User: The target is glutamine synthetase from Bacteroidales, and the binder is a nanobody.

Target sequence: MKWETYTKKIQIEARVLGDLCMNHIIPVATEYQSMLLDNLYKMRAVFDKEKADRLSKEDAALIEEIADHISAIKTNVDDMVEARKAANKLEDAREKAVAYHDKVEVYFNVIRYHVDKLELIVDNQMWTLPKYRELLFIS

Starting nanobody: QLQLVESGGGLVQAGGSMRLSCAASGFTFLYAMGWHRQAPGKQRELVAKIIFVRINYDDSVKGRFTISRDNTKNTVYLQMNSLKVEDTAVYYCAAIRISNAIVSEYWGQGTQVTVSS

Co-folded model of the target and the binder:
Amino acid sequence: MKWETYTKKIQIEARVLGDLCMNHIIPVATEYQSMLLDNLYKMRAVFDKEKADRLSKEDAALIEEIADHISAIKTNVDDMVEARKAANKLEDAREKAVAYHDKVEVYFNVIRYHVDKLELIVDNQMWTLPKYRELLFIS
Amino acid sequence: QLQLVESGGGLVQAGGSMRLSCAASGFTFLYAMGWHRQAPGKQRELVAKIIFVRINYDDSVKGRFTISRDNTKNTVYLQMNSLKVEDTAVYYCAAIRISNAIVSEYWGQGTQVTVSS
Repeated sequence: MKWETYTKKIQIEARVLGDLCMNHIIPVATEYQSMLLDNLYKMRAVFDKEKADRLSKEDAALIEEIADHISAIKTNVDDMVEARKAANKLEDAREKAVAYHDKVEVYFNVIRYHVDKLELIVDNQMWTLPKYRELLFIS
Repeated sequence: QLQLVESGGGLVQAGGSMRLSCAASGFTFLYAMGWHRQAPGKQRELVAKIIFVRINYDDSVKGRFTISRDNTKNTVYLQMNSLKVEDTAVYYCAAIRISNAIVSEYWGQGTQVTVSS
């Protein structure tokens, strides 16, 4: 009974986190990244290569950093989903709850780290969601 | 080996349609790709580009050309409808890659599109 309630709590949190990442966080970060890369593309049409490279170096670094965070979020969400599938195959309520704690919940912190980094990088005008911490810790 | 290969060009009558393809090999991700064209005696100009989820067209081709991407084949397409004689050019596929804040440009060899009246 206590074990099953804990398992359900983590199942819901994992599903909500995955949905938030894939359907809200990544799309917003990708839109900001697209804006930066579009500007970089335009600079290269106006300036020669050397000047365009110099003027866009910081934006190029940001584009790359955003891409790394997005990739990490996608990978960790996918791995978390596979860990949930594996834990769901366990029949014993205690073993399942332990698997959710040890194998599923561990992904929450690493995903949060990358989401927090994206929140700091993305222009406030484009970040339309409440802060990640406010969405996941309201209760 | 990072390589872009265009195909699908040829001769077409004005008002007709043609589809260009650009196969990208050796690229892990398709961040930014575009189609450019160069008519005889003119400078190379952007026709269409796709950047993550954003698509942009030159005003001269809006409503007639469509750029699209097939991630499963790592291929970018340019569907050209209602072709005009003025669309006659060599069409080049281009891509931008960023690594360690260094921007690298890749170009295909080009494919000839000739629109006859």

How does this design sit on the target, numbering each chain sequentially?

Expert: All structures and binding effects here are computational predictions, not experimental measurements. The nanobody lies against a helical surface. In CDR2, residues I51 to R54 cover the target from T30 to Y41, and K49 forms a salt bridge with target D38. Binder H36, L46, K49, I51 and I96 surround target Y41. CDR3 also reaches target L40, R44 and the stretch from A60 to E64, while Y31 in CDR1 rests on target A67. This is our first parent sequence.

User: Is the effect of F52L/V103M on affinity positive, negative, or null?

Expert: Null, as predicted, so the parent sequence stays. In CDR2, leucine keeps the phenylalanine's contacts with target Q33 and S34 but not T30 and L37. In CDR3, methionine lies against target L40 and R44 as valine does, adding a backbone hydrogen bond to R44, while binder E105 loses its salt bridge to that arginine. Gains and losses may cancel.

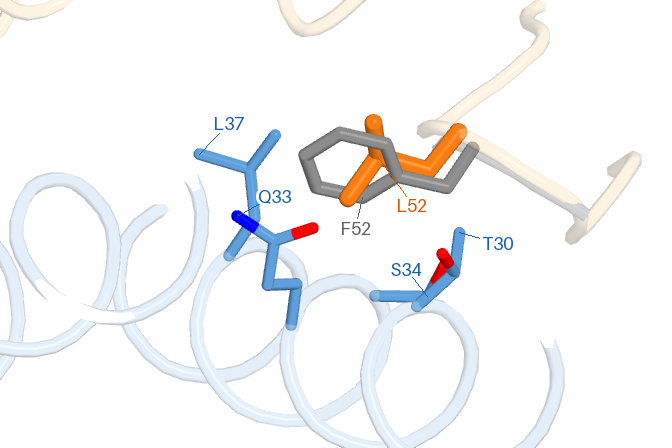
F52L beside target T30, Q33, S34 and L37, with the old side chain gray, the new one orange and target residues blue. Only one of the repeated predictions is pictured each time, with dashes for its possible hydrogen bonds; the text counts only contacts that most of the models share.

User: With K49A/V103K, does the binder become less sticky toward the target?

Expert: Yes, it is predicted to be far less sticky. The mutant has no reliable placement, so the reasons are inferred. Alanine cannot replace the lysine's salt bridge to target D38, and the new lysine brings a positive charge to where valine meets target L40 and the positive R44. Either could hurt.

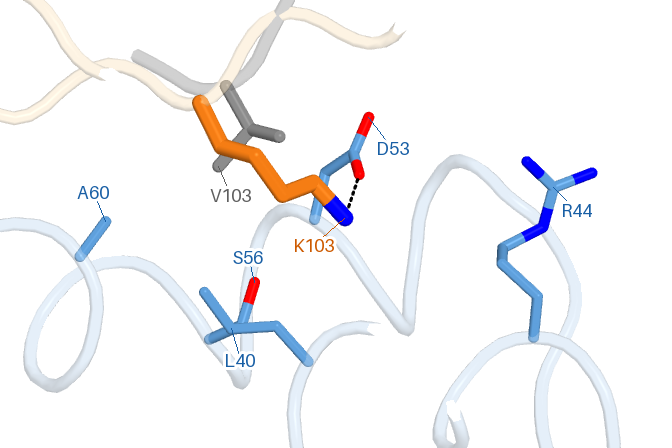
V103K with target L40, R44, D53, S56 and A60.

User: With S99P, is binding tightened or loosened?

Expert: Loosened, by the look of the prediction, which leaves the binding geometry uncertain. Binder S99 only grazes target E64, so its contacts explain little. Proline restricts the backbone and might distort CDR3, where the neighboring N100 and A101 make backbone hydrogen bonds to target E64.

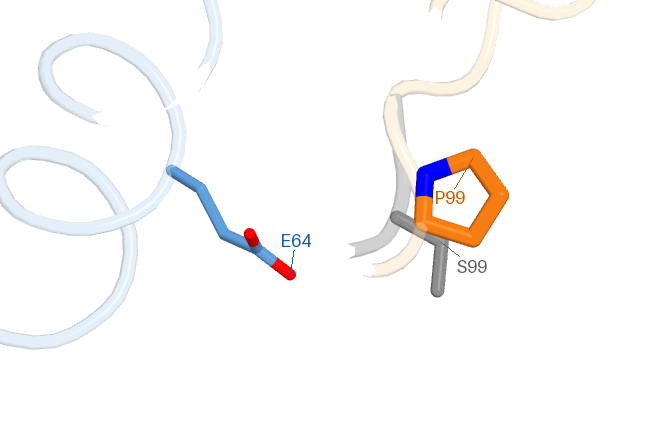
S99P beside target E64.

User: Should G34L/I98G be considered a gain-of-binding mutant?

Expert: No, it is predicted to lose binding heavily, and no dependable complex emerges. Glycine removes the CDR3 side chain that nestles against target A60 and I63. Binder G34 in CDR1 has no lasting target contact, but leucine there might crowd the nanobody's own structure. The two effects cannot be separated.

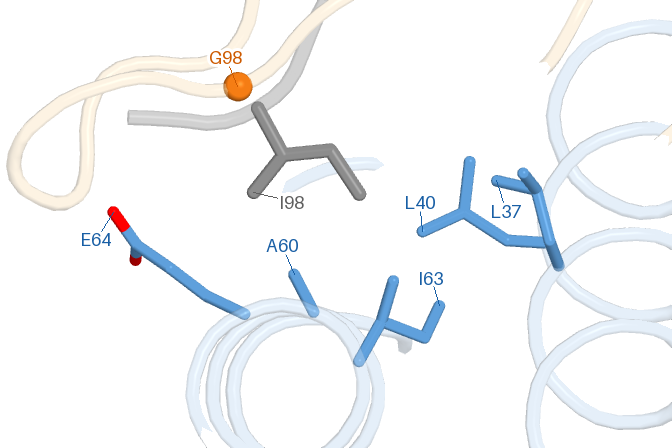
I98G laid onto the parent's pose, with target L37, L40, A60, I63 and E64.

User: Is the effect of Y31S/I96V positive, negative, or null?

Expert: Negative for predicted affinity. In the parent sequence, Y31 touches target A67 and I96 leans on target Y41. Both substitutions shorten the side chain, which plausibly thins the nonpolar contact, though the mutant's placement is too uncertain to tell.

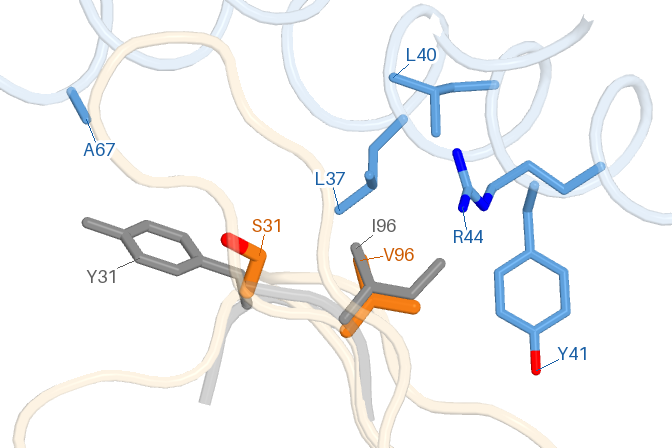
I96V and Y31S with target L37, L40, Y41, R44 and A67.

User: Does A32G/S99V make the binder less sticky?

Expert: No, it is predicted to become stickier, and this mutant is now the parent sequence. Position 32 in CDR1 still only brushes target L37, and now Y41 too, while position 99 remains at the fringe of target E64. The contacts shift in CDR2 instead: V53 gains packing against target E31 and a backbone hydrogen bond to S34, as I51 loses its packing against that serine. The benefit may be indirect, through how the loops settle, and neither substitution can be credited alone.

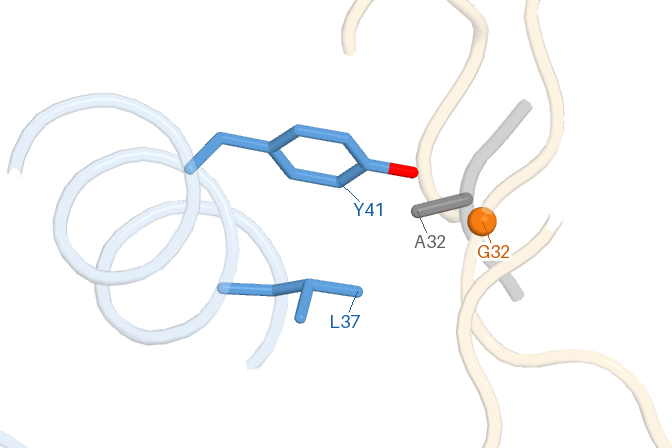
A32G with target L37 and Y41.

User: Does I96W/E105D tighten or loosen binding?

Expert: It loosens modelled binding greatly, leaving no trustworthy pose. Tryptophan may be too bulky for the isoleucine's place against target Y41. Aspartate keeps the charge of binder E105 but is one carbon shorter, which could compromise the salt bridge and packing with target R44.

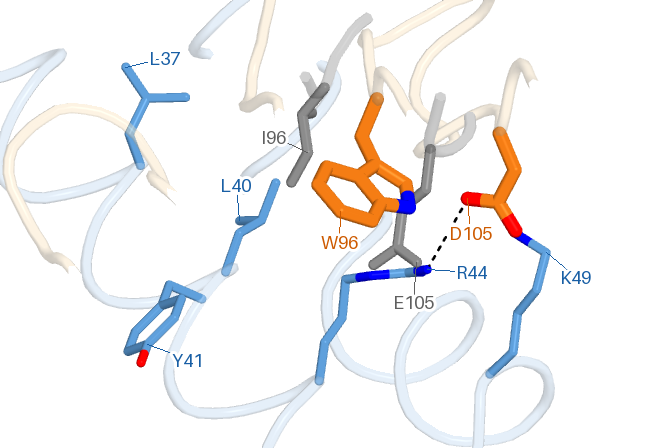
I96W and E105D with target L37, L40, Y41, R44 and K49.

User: Does F52V count as a gain of binding?

Expert: No, predicted binding is neutral, and the parent sequence keeps F52. The ring here touches target T30, Q33, S34, L37 and I63, whereas valine only skims the first four. Binder Y31 picks up contact with target L37. The large ring seems to contribute less than its footprint suggests.

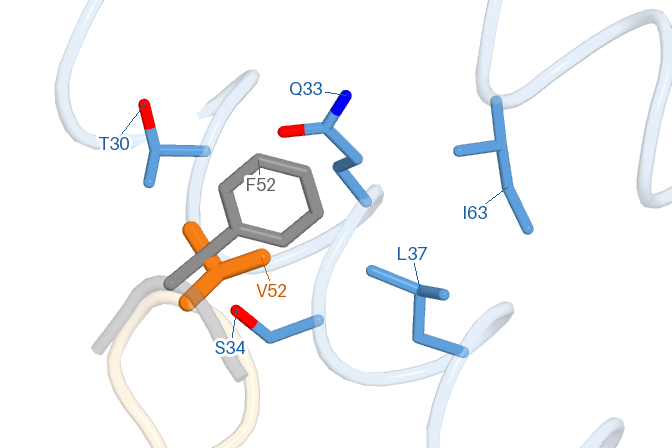
F52V with target T30, Q33, S34, L37 and I63.

User: Is I51L positive, negative, or null for affinity?

Expert: Positive in the prediction, so it joins the parent sequence. Like isoleucine, leucine makes a backbone hydrogen bond to target S34 and sits against L37, D38 and Y41. Elsewhere, binder F29 gains contact with target A67, and binder F52 loses target T30. Moving the side chain's branch may ease the fit, but the contacts offer no clear explanation.

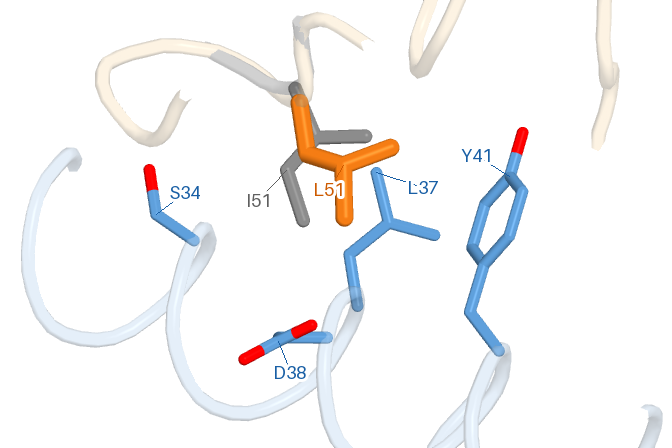
I51L with target S34, L37, D38 and Y41.

User: With F29G/F52Q, is the binder less sticky?

Expert: No, it is computed to be stickier, and both substitutions are carried forward. Glutamine keeps the packing against target Q33 and L37, gives up S34 and I63, and adds a hydrogen bond to Q33 that the ring cannot make. Glycine at 29 drops a CDR1 contact with target A67, while binder Y31 gains target L37. The hydrogen bond may help, but so may a more flexible CDR1.

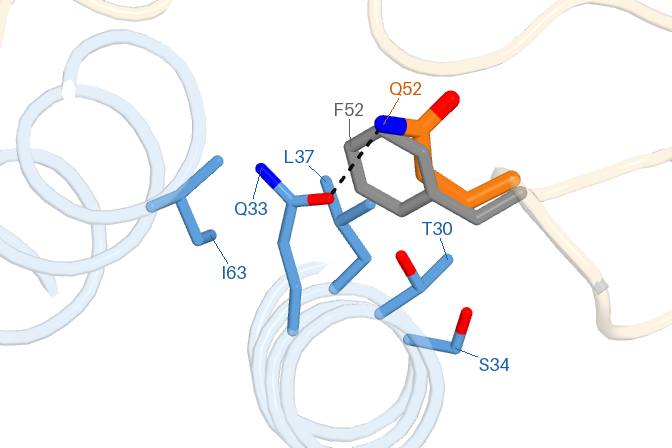
F52Q with target T30, Q33, S34, L37 and I63.

User: With L51S/Q52V, is binding tightened or loosened?

Expert: Tightened, according to the prediction, making this the parent sequence. Serine keeps the backbone hydrogen bond to target S34 and the contact with L37, and trades leucine's packing against D38 and Y41 for a hydrogen bond to D38. Valine loses the hydrogen bond to target Q33 but rests on Q33 and S34.

Binder R54 gains a backbone hydrogen bond to target S34, while binder Y31, V53 and E105 lose packing against target L37, E31 and R44, respectively. A small hydroxyl side chain may suit the acidic D38 well enough to outweigh these losses, though serine is not tested alone.

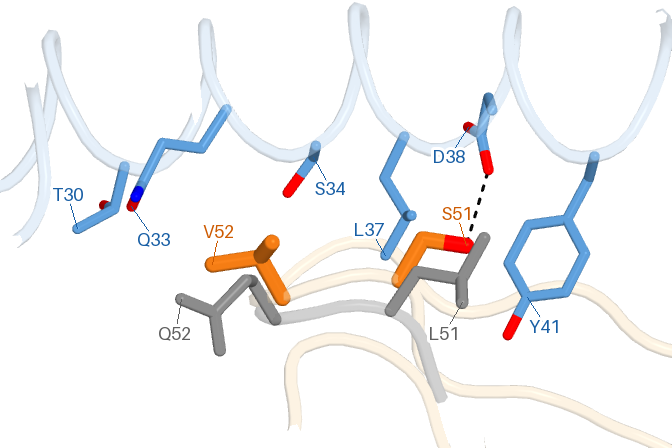
L51S and Q52V with target T30, Q33, S34, L37, D38 and Y41.

User: Should V53Y/V103D be considered a gain-of-binding mutant?

Expert: No, a large loss of binding is predicted, with no convincing arrangement on the target. Binder V53 touches target T30 and makes a backbone hydrogen bond to S34, a close approach that tyrosine might obstruct. Aspartate at 103 could in principle pair with target R44, but putting its charge against the nonpolar L40 may be costly.

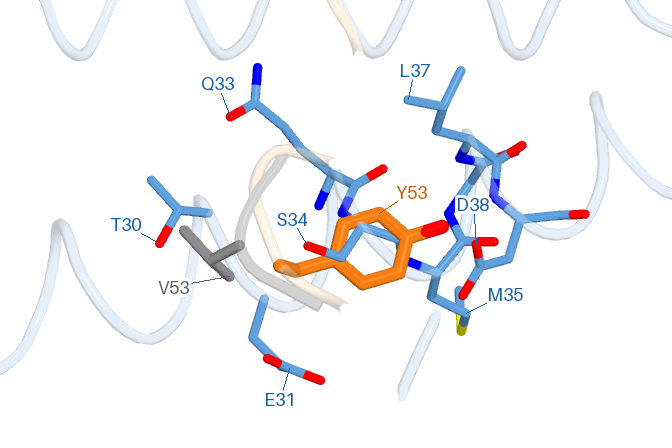
V53Y laid onto the parent's pose, with target residues including T30, E31, Q33 and S34.

User: Is the effect of K49V/V103N positive, negative, or null?

Expert: Strongly negative for computed affinity. Valine at 49 still meets target Y41 but loses the salt bridge to D38. Asparagine at 103 still touches target L40 and exchanges packing against R44 for hydrogen bonds to R44 and S56, and binder Y31 regains target L37. The missing salt bridge is a likely cause, but both mutants that replace binder K49 also make position 103 polar, so the blame cannot be assigned.

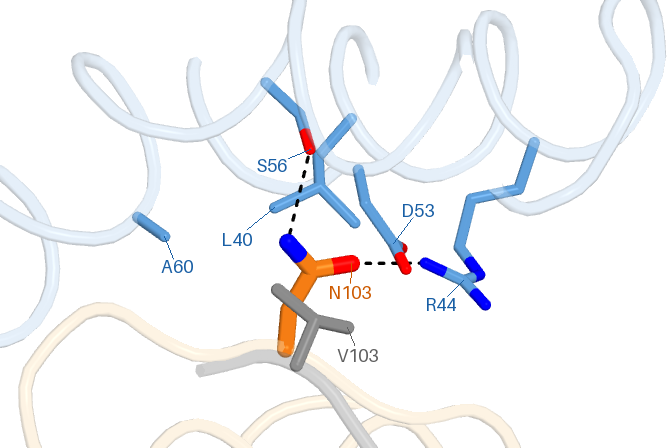
V103N with target L40, R44, D53, S56 and A60.

User: Does the binder become less sticky with Y31M/R54T?

Expert: Yes, it is expected to be less sticky. In the parent sequence, R54 forms salt bridges with target E31 and D38, makes a backbone hydrogen bond to S34, and lies along S34 and M35. The short, neutral threonine hardly reaches S34 and D38. Methionine at 31 keeps target I63 and swaps A67 for L37. Binder E105 regains packing against target R44, while binder I98 loses target E64. Losing the arginine's charge pairs is the more plausible cause.

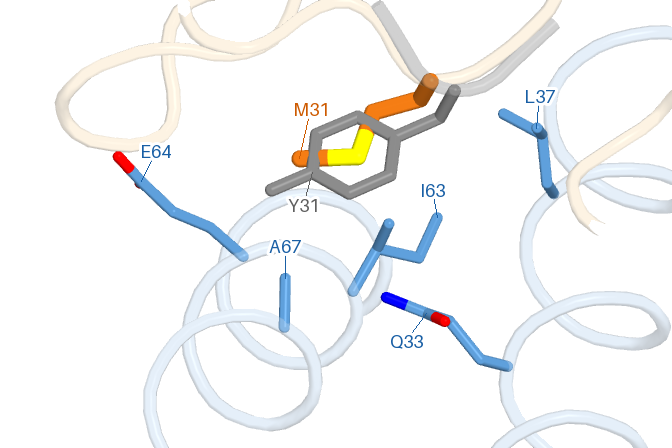
Y31M with target Q33, L37, I63, E64 and A67.

User: Is binding tightened or loosened by V52N/A101N?

Expert: Much loosened, by the look of the prediction, and the mutant's position is unresolved. Binder V52 lies against target Q33 and S34, while A101 in CDR3 fits against target A61 and makes a backbone hydrogen bond to E64. Since position 52 accepts the similar glutamine in an earlier mutant, crowding at 101 seems the likelier problem.

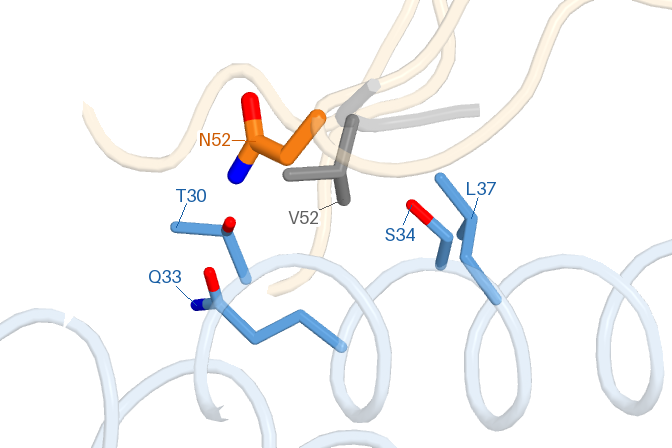
V52N laid onto the parent's pose, with target T30, Q33, S34 and L37.

User: Is L30V/V52I a gain-of-binding mutant?

Expert: No, modelled binding is about the same, so the parent sequence stands. Neither residue at 30 in CDR1 holds a contact with the target. Isoleucine at 52 adds target L37 to Q33 and S34, while binder R54 loses its backbone hydrogen bond to target S34. Extra bulk at 52 again brings no evident benefit.

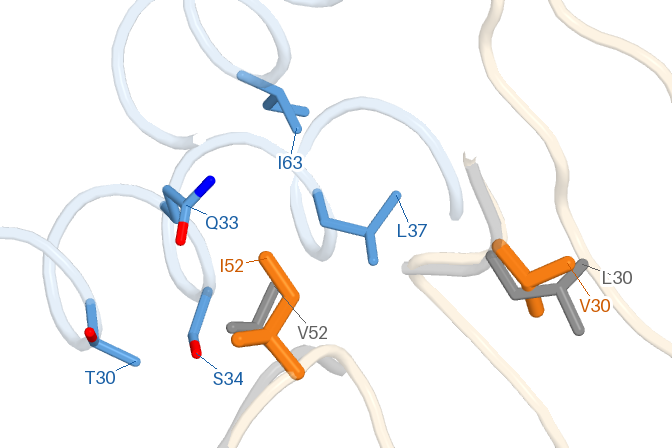
V52I and L30V with target T30, Q33, S34, L37 and I63.

User: Which design ranks best overall?

Expert: The current parent sequence, which is F29G/A32G/I51S/F52V/S99V relative to the start. It is predicted to bind far better than the starting design, with a confidently modelled interface.

Its sequence: QLQLVESGGGLVQAGGSMRLSCAASGFTGLYGMGWHRQAPGKQRELVAKISVVRINYDDSVKGRFTISRDNTKNTVYLQMNSLKVEDTAVYYCAAIRIVNAIVSEYWGQGTQVTVSS

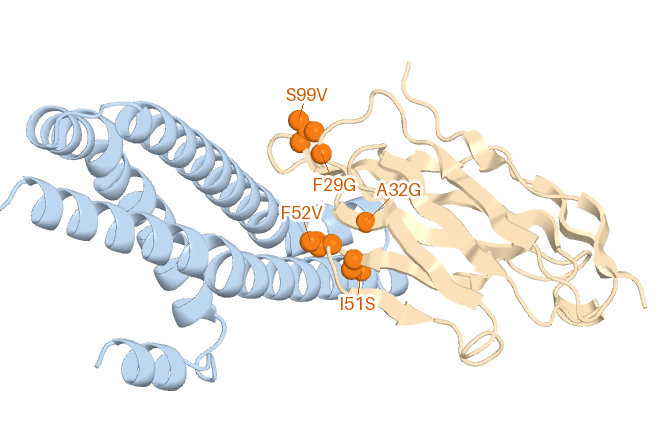
The whole final complex, with the target pale blue, the binder pale orange and side chains that differ from the start as orange spheres.

User: What does this target want from a binder?

Expert: The predictions favor complementary charges around compact nonpolar contacts, though most of the evidence comes from paired substitutions. Binder K49 and R54 supply positive charge for target D38, with R54 also reaching E31, and binder E105 pairs with target R44. Medium aliphatic side chains provide the packing: I96 on target Y41, I98 on target A60 and I63, and V103 on target L40 and R44. Binder Y31 covers target I63 and A67.

Small residues are favored where the loops hydrogen-bond through the backbone: S51 and V53 at target S34, and A101, alongside N100, at target E64. The serine also bonds to target D38. Binder position 52 tolerates several side chains, and the best design has glycines at 29 and 32 and valine at 99.

The predictions argue against proline at 99. They also disfavor mutants that remove the positive charge at 49 or 54, put a polar or charged residue at 103, shrink 31, 98 or 105, resize 96, or enlarge 53 or 101.